The target is a bacterial ATPase, or possibly one domain of it.

Target sequence: MRRKVPQANSRLSAEVVSFIQKLRRVELFKAPGVAETIDWAGALTELDKVALDPETVSDTIGVLLKYQDDIARIGAGEGRRILDEVKAELAAAE

Starting minibinder: SEEEEARRAREAREFMREIEREMERMFDEIMREGASEESIDEFEEESIRLMIEALAKFRGSPAAKKVVRRRVAHLLSMLQLYVMILMAELERQQ

A model of the two together, with the target as the first chain:
């Protein structure tokens, strides 16, 4: 039986979910929850982003993370590293 | 135009109803087959992905964006409740 579900094929949703999965493995003071993730995705769509890039992550990560140490850590380079892993993972899945 | 915005808002409402139905189907399937940490995680991730898809799909229409934002808030509440129920079911099974 064919499933009648919305087809969700946007790069943004795939990258955000993958980024959050990997971010949760980092030892943060406060890991982001579902509500923060949705707020972050909402902000990205308001900026007309269709995919993540390092500058966008750095500029917007404060929506996702609450503690300054977490924001600084992810913004200083760890966010870029995680994003590289996300991009590699999604490219391999093609 | 006002007519085009009304049409996009109706499309958004239908899209959000389909997401809600899909979340219900996933919840029901897990309850029927037995909850696991993996299936609960997958349910949460897929639900988040679908909500992000809606945010992305309707970003270009003010009326549709308003509908999506309102419905996403409802779906987040629903997701939180479903996850709580599934976690309780997982505990009962063990």
């Amino acid at each position: 039986m064919r499933r009648k579900v919305p087809q969700a094929n946007s790069r943004l949703s795939a990258e955000v979910v993958s980024f959050i999965q990997k971010l949760r493995r980092v030892e943060l003071f406060k890991a982001p929850g579902v509500a923060e993730t949705i707020d972050w995705a909402g902000a990205l769509t308001e900026l007309d982003k269709v995919a993540l890039d390092p500058e966008t992550v750095s500029d917007t990560i404060g929506v996702l993370l609450k503690y300054q140490d977490d924001i600084a850590r992810i913004g200083a380079g760890e966010g870029r590293r995680i994003l590289d892993e996300v991009k590699a993972e999604l490219a391999a899945a093609e | 135009s006002e007519e085009e915005e009304a049409r996009r808002a109706r499309e958004a409402r239908e899209f959000m109803r389909e997401i809600e139905r899909e979340m219900e189907r996933m919840f029901d399937e897990i309850m029927r087959e037995g909850a696991s940490e993996e299936s609960i995680d997958e349910f949460e991730e897929e639900s988040i992905r679908l909500m992000i898809e809606a945010l992305a799909k309707f970003r270009g229409s003010p009326a549709a964006k308003k509908v999506v934002r309102r419905r996403v808030a409802h779906l987040l509440s629903m997701l939180q409740l479903y996850v709580m129920i599934l976690m309780a079911e997982l505990e009962r099974q063990q």

Every verdict on binding comes from a prediction of the interface, so structures and outcomes alike are computed, not measured.

The first variant makes the edits E53S, L55F and A56K in the binder's helix 2, and it comes out far behind the starting design in the prediction. E53 hydrogen-bonds to the target's S10 and S13 and to the backbone of N9 and S10, while L55 and A56 only graze the helix around target T45. The variant cannot be placed reliably on the target. Serine may be too short for those bonds, or the two larger side chains may crowd the helix.

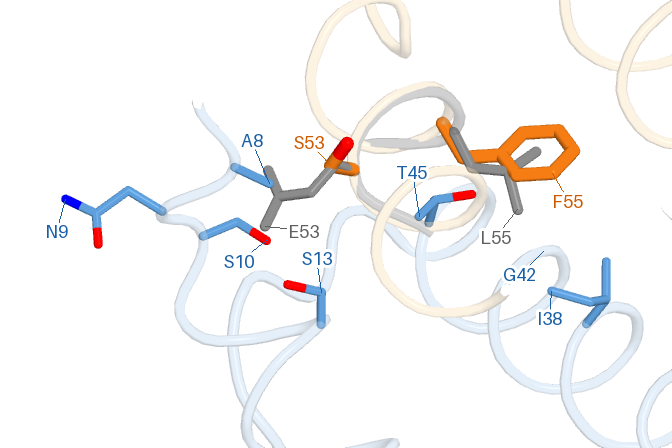
E53S and L55F, overlaid on the earlier pose near target N9, S10, S13 and T45, with old side chains gray, new ones orange and target residues blue. Only one of the repeated predictions is pictured each time, with dashes for its possible hydrogen bonds; only those that persist from model to model count as bonds in the text.

R49M and I52W in helix 2 come with V72A in helix 3, and predicted affinity falls sharply. In the starting design, R49 hydrogen-bonds to the backbone of target A8, I52 nestles against target S13, V16 and A41, and V72 skims target I38. No dependable pose remains. Tryptophan is plausibly too big for the isoleucine's space, though any of the edits could contribute.

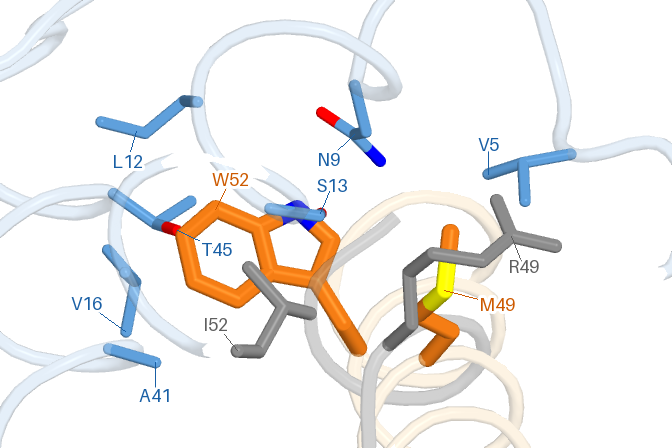
I52W and R49M beside target L12, S13, V16 and A41.

With E18Q in helix 1 and I48L in helix 2, the modelled interface improves. Position 18 lets go of target P6, but L48 reaches target I38 as well as V34, and the neighbouring R49 gains contact with target S13. Leucine branches farther from the backbone than isoleucine, which may suit this hydrophobic patch, although its effect is not isolated. The variant becomes the incumbent, the best design so far, on which further edits are made.

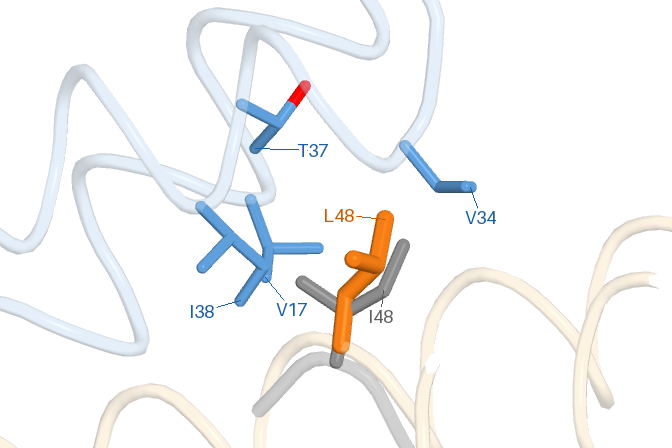
I48L with target V17, V34, T37 and I38.

E46T, alone in helix 2, is predicted to boost binding. The binder's E46 forms a salt bridge with target R3, whereas threonine has no lasting partner. Meanwhile, binder I19, E22 and L50 gain contact with target P6. Giving up the salt bridge perhaps lets the target's N-terminal loop settle more closely against the binder. T46 is carried forward.

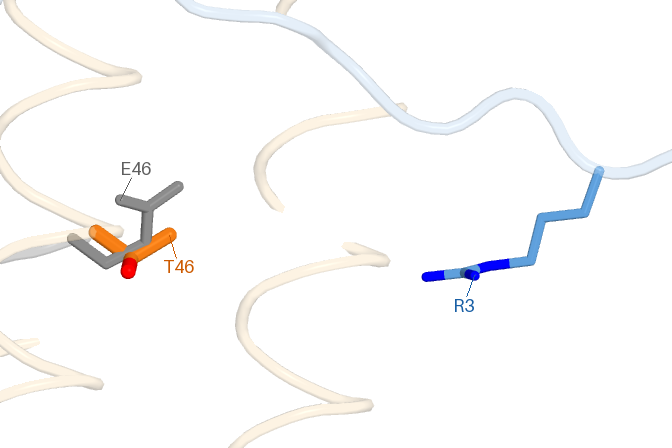
E46T and target R3.

For E22D in helix 1, the predicted effect is negative. In the incumbent, E22 pairs with target R3 and rests against P6. Aspartate holds neither contact, and binder F15, Q18 and I19 also lose P6, though E53 gains packing with target S13. Since the charge is unchanged, shorter reach is the likely problem.

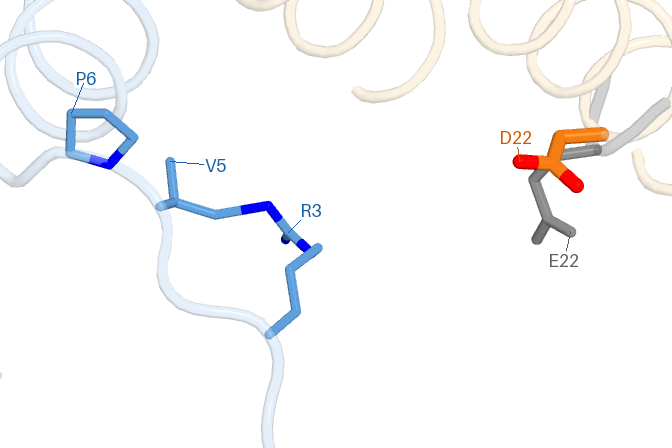
E22D near target R3, V5 and P6.

Combining E22Q with L48K makes the modelled interface deteriorate severely, leaving no trustworthy pose. Glutamine lacks the charge for a salt bridge to target R3, and lysine brings a charge to where leucine lay against target V34 and I38. Burying an unpaired charge is usually costly, so L48K is the stronger suspect.

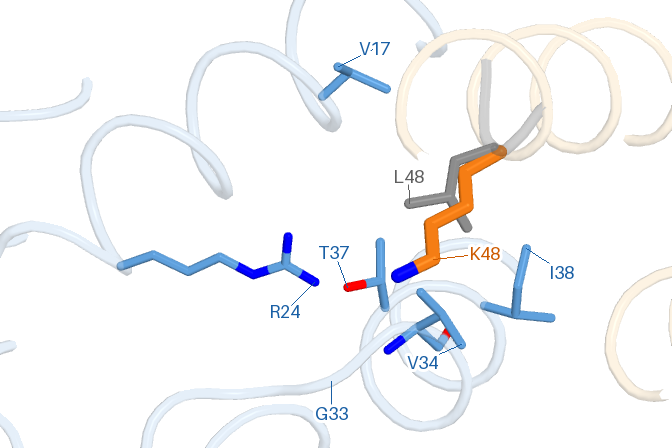
L48K overlaid on the earlier pose, with target V34, T37 and I38.

The helix 1 pair I19V and E22A comes out behind in the prediction. Valine preserves the contact with target P6, but alanine loses E22's hold on target R3 and P6, and binder L76 slips off target A35. As with E22D, this suggests that the long acidic side chain is useful in this incumbent.

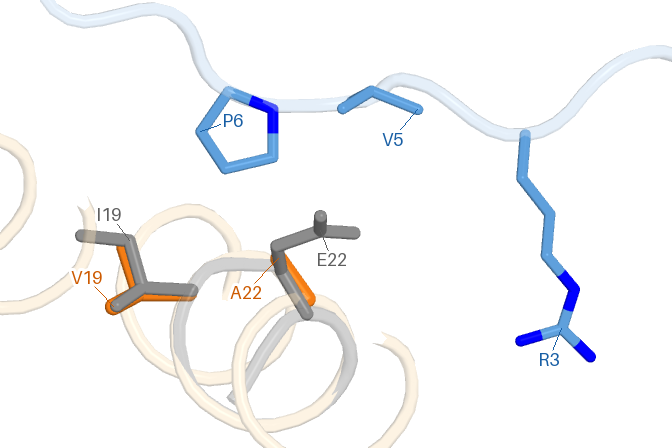
E22A and I19V near target R3, V5 and P6.

L48T, I52L and the helix 3 edit Q80Y are together predicted to diminish binding greatly. The incumbent's L48 and Q80 both touch target V34, and I52 sits against target S13, V16 and A41. The variant's placement is uncertain. Threonine offers less hydrophobic surface, leucine changes the shape and tyrosine adds bulk, any of which might spoil the fit.

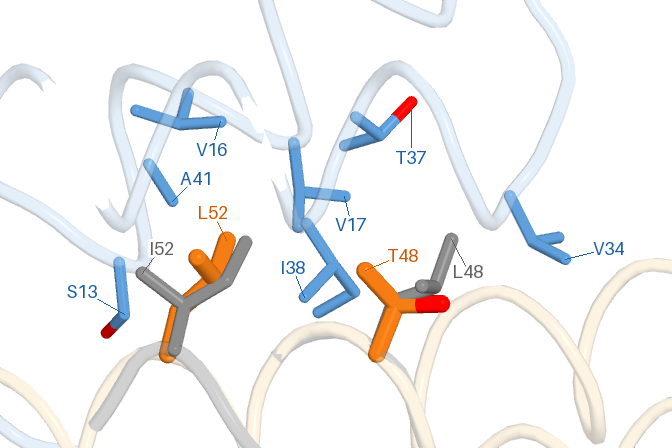
I52L and L48T overlaid on the earlier pose, with target V16, V34, I38 and A41.

With E44L and L48V in helix 2, predicted affinity falls steeply. E44 forms a salt bridge with target R24 and, like L48, leans on target V34. No convincing pose survives. Leucine cannot replace the charge pair, and valine may be too short to span target V34 and I38.

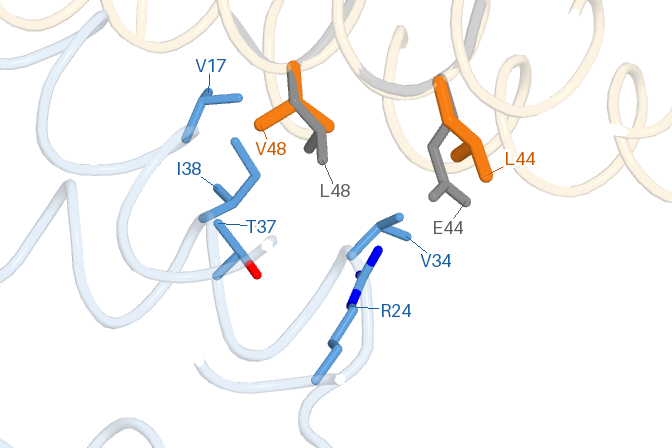
L48V and E44L overlaid on the earlier pose, with target R24, V34 and I38.

R49K with I52K has a strongly negative predicted effect. R49 lies along target A8, S13, A14 and V17 and hydrogen-bonds to the A8 backbone, a role lysine may fill poorly. The second lysine puts a charge beside the nonpolar target V16 and A41. That seems the harsher change, but there is no reliable pose to confirm it.

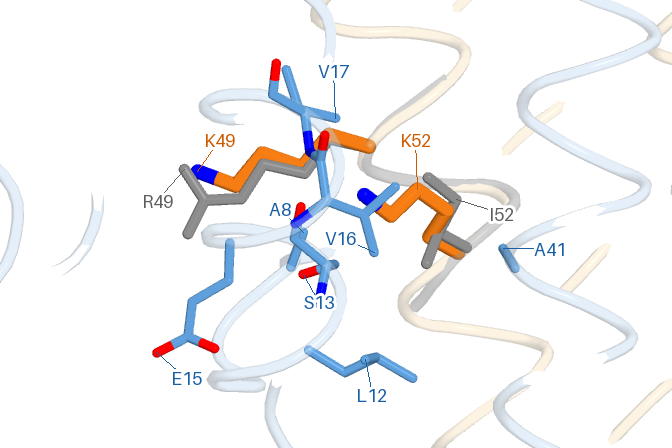
I52K and R49K overlaid on the earlier pose, with target A8, S13, V16 and A41.

The variant carrying M51F and I52V in helix 2 and K65R in helix 3 comes out far behind in the prediction. F51 still touches target I38, and V52 keeps the isoleucine's partners, but R65 loses the lysine's salt bridge to target E46. Although binder L48 gains target T37, E44 loses its bridge to target R24, and L55 and Q80 part from target A41 and V34, respectively. Changed side-chain volumes may shift the helices enough to loosen contacts some distance away.

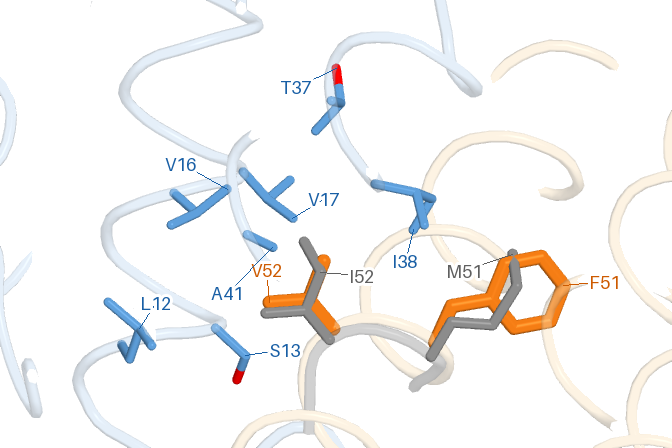
I52V and M51F with target S13, V16, I38 and A41.

R21E, I52E and L79M, one edit per helix, are predicted to diminish binding drastically. R21 only brushes target R3, and L79 rests on target V34. The variant finds no settled pose, most plausibly because glutamate at 52 would have to shed water to sit against target V16 and A41.

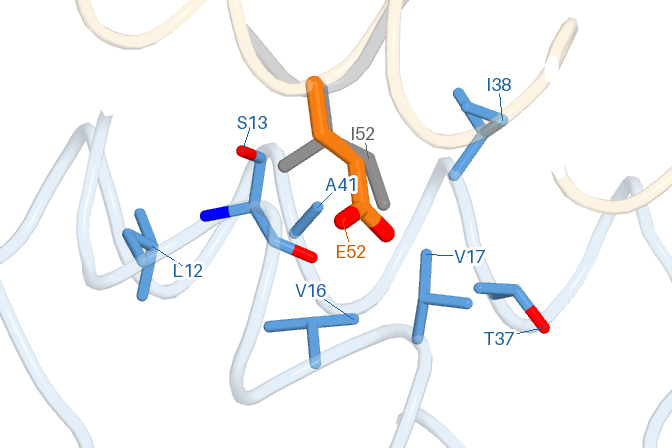
I52E overlaid on the earlier pose, with target S13, V16 and A41.

With E24D, E53D and L76V, again one per helix, predicted affinity rises. Position 24 has no lasting target contact before or after. D53 keeps the hydrogen bonds to target N9, S10 and S13, and V76 adds target I38 to V34 and A35. Binder L48 gains target T37 and I52 gains target L12, while Q80 leaves target V34. The shorter side chains may let the proteins sit closer, though no single edit can take the credit. All three pass into the new incumbent.

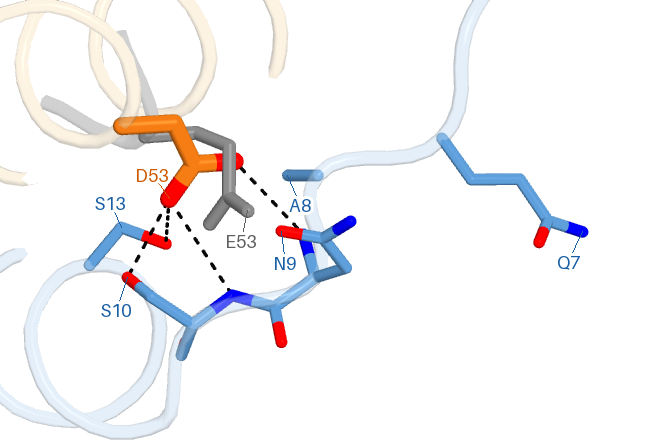
E53D with target A8, N9, S10 and S13.

I52E is then tried alone, and the modelled interface deteriorates badly. The isoleucine contacts target L12, S13, V16 and A41, whereas the glutamate variant has no credible pose. This edit is therefore enough by itself, supporting the inference that this largely hydrophobic site rejects charge.

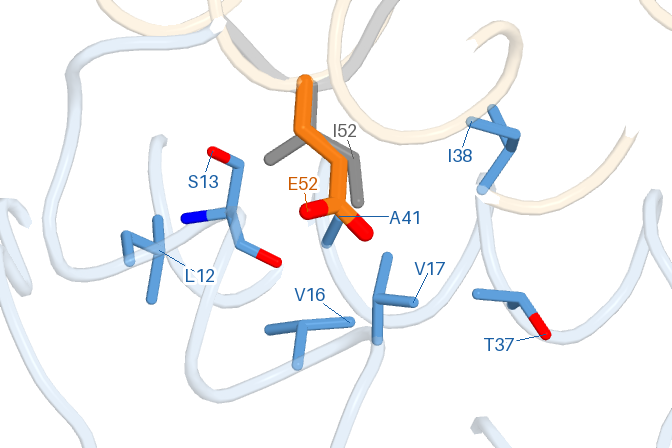
I52E overlaid on the earlier pose, with target L12, S13, V16 and A41.

For E44L with the reversion D53E, the predicted effect is strongly negative. The binder adopts a different pose, in which L44 touches target I20 instead of R24 and V34, and E53 makes none of the aspartate's hydrogen bonds. Because glutamate at 53 served earlier incumbents, suspicion falls mainly on the lost salt bridge at 44.

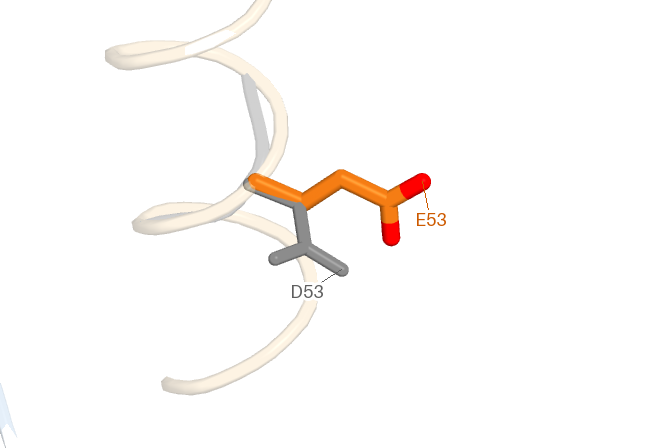
D53E, with the earlier binder overlaid on the variant's pose and no target residues drawn.

Under L48E, R49Q and L55M, all in helix 2, predicted affinity falls a long way. These positions cover much of the site: L48 meets target V34, T37 and I38, R49 stretches from target A8 to V17, and L55 touches target A41. The variant cannot be positioned with confidence. Charge at 48 is again a likely culprit, though not an isolated one.

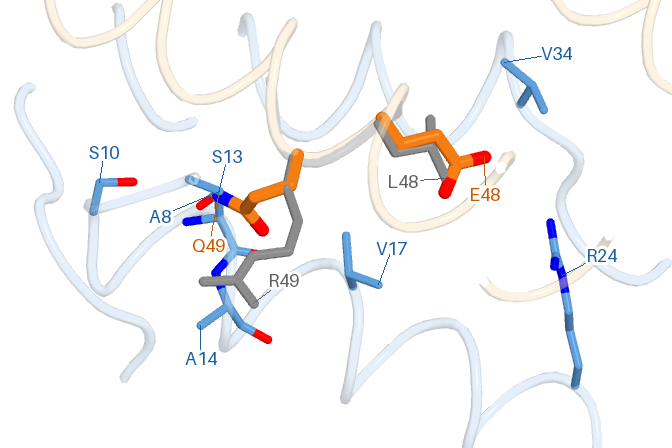
R49Q and L48E overlaid on the earlier pose, with target A8, S13, V17 and V34.

E29T in helix 1 and R59I in the loop after helix 2 leave predicted binding about the same. Position 29 has no stable target contact either way. I59 gives up the arginine's salt bridge to target D48 but keeps target T45 and adds E46, so the bridge is either dispensable or offset by packing. The incumbent stays.

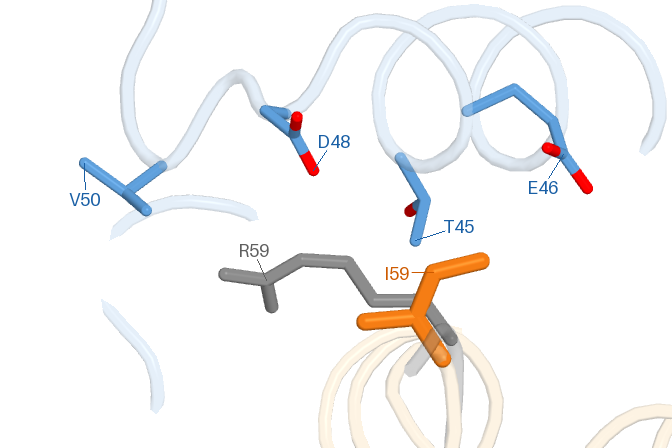
R59I with target T45, E46, D48 and V50.

E22D, E29D and L50I come out roughly level in the prediction. The edit at 50, in helix 2, loses target P6, and position 29 remains uninvolved. E22D was harmful earlier, but in this incumbent E22 merely grazes target V5 and has no bridge to R3, so there is probably little left to lose. These edits are not kept.

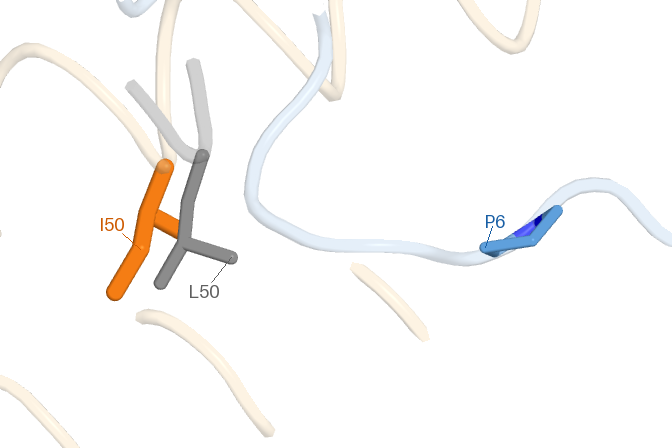
L50I and target P6.

R49F with V76Y is predicted to diminish binding heavily. Aromatic rings replace a flexible arginine lying along target A8, S13, A14 and V17 and a compact valine against target V34, A35 and I38. No secure pose emerges, perhaps because one or both rings are too bulky.

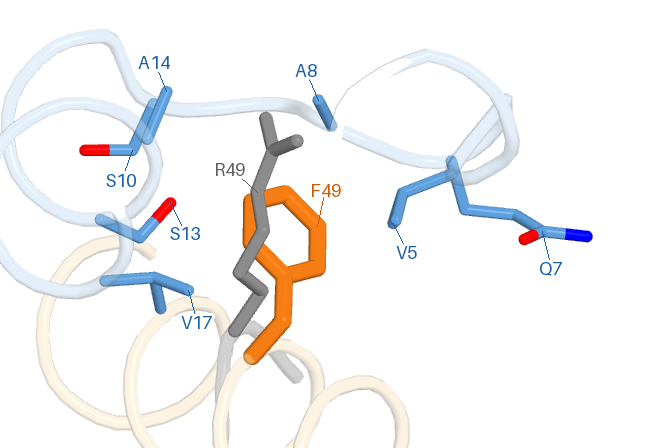
R49F with target A8, S13, A14 and V17.

The best design overall carries E18Q, E24D, E46T, I48L, E53D and L76V. It comes out far ahead of the start in the prediction, with a confidently modelled interface.

Final sequence: SEEEEARRAREAREFMRQIEREMDRMFDEIMREGASEESIDEFEETSLRLMIDALAKFRGSPAAKKVVRRRVAHLVSMLQLYVMILMAELERQQ

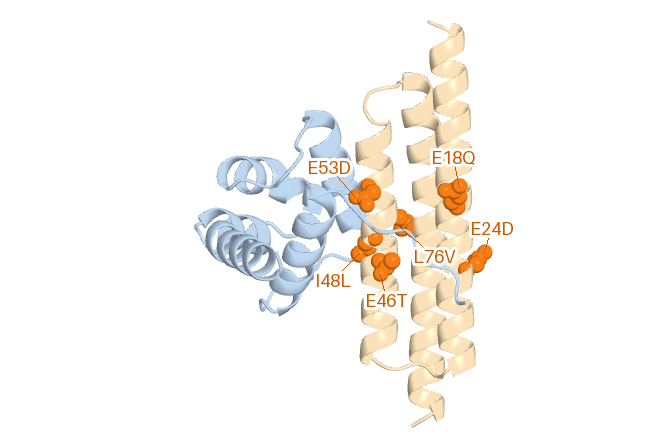
The whole final complex, with the target pale blue, the binder pale orange and side chains that differ from the start as orange spheres.

For this target, the predictions favor a closely fitted hydrophobic core on the binder's helix 2: leucine at 48 against target V34, T37 and I38, and isoleucine at 52 against target L12, S13, V16 and A41. Binder M51 and L55 flank this core, with a compact V76 and L79 supporting it from helix 3. Beside it, they favor arginine at 49 lying along the target, and an acid at 53, aspartate in the best design, to hydrogen-bond with target N9, S10 and S13.

At the rim, the favored design pairs binder E44 with target R24, and binder K65 and R69 with target E46. Binder positions 29, 50 and 59 appear more tolerant, glutamate at 22 seems to matter only when it reaches target R3, and threonine is preferred to glutamate at 46. Above all, the predictions argue against charge at 52. On the evidence of combined edits, they also disfavor charged or smaller residues at 48, loss of the acid at 44 or 53, and aromatic bulk in or around the core.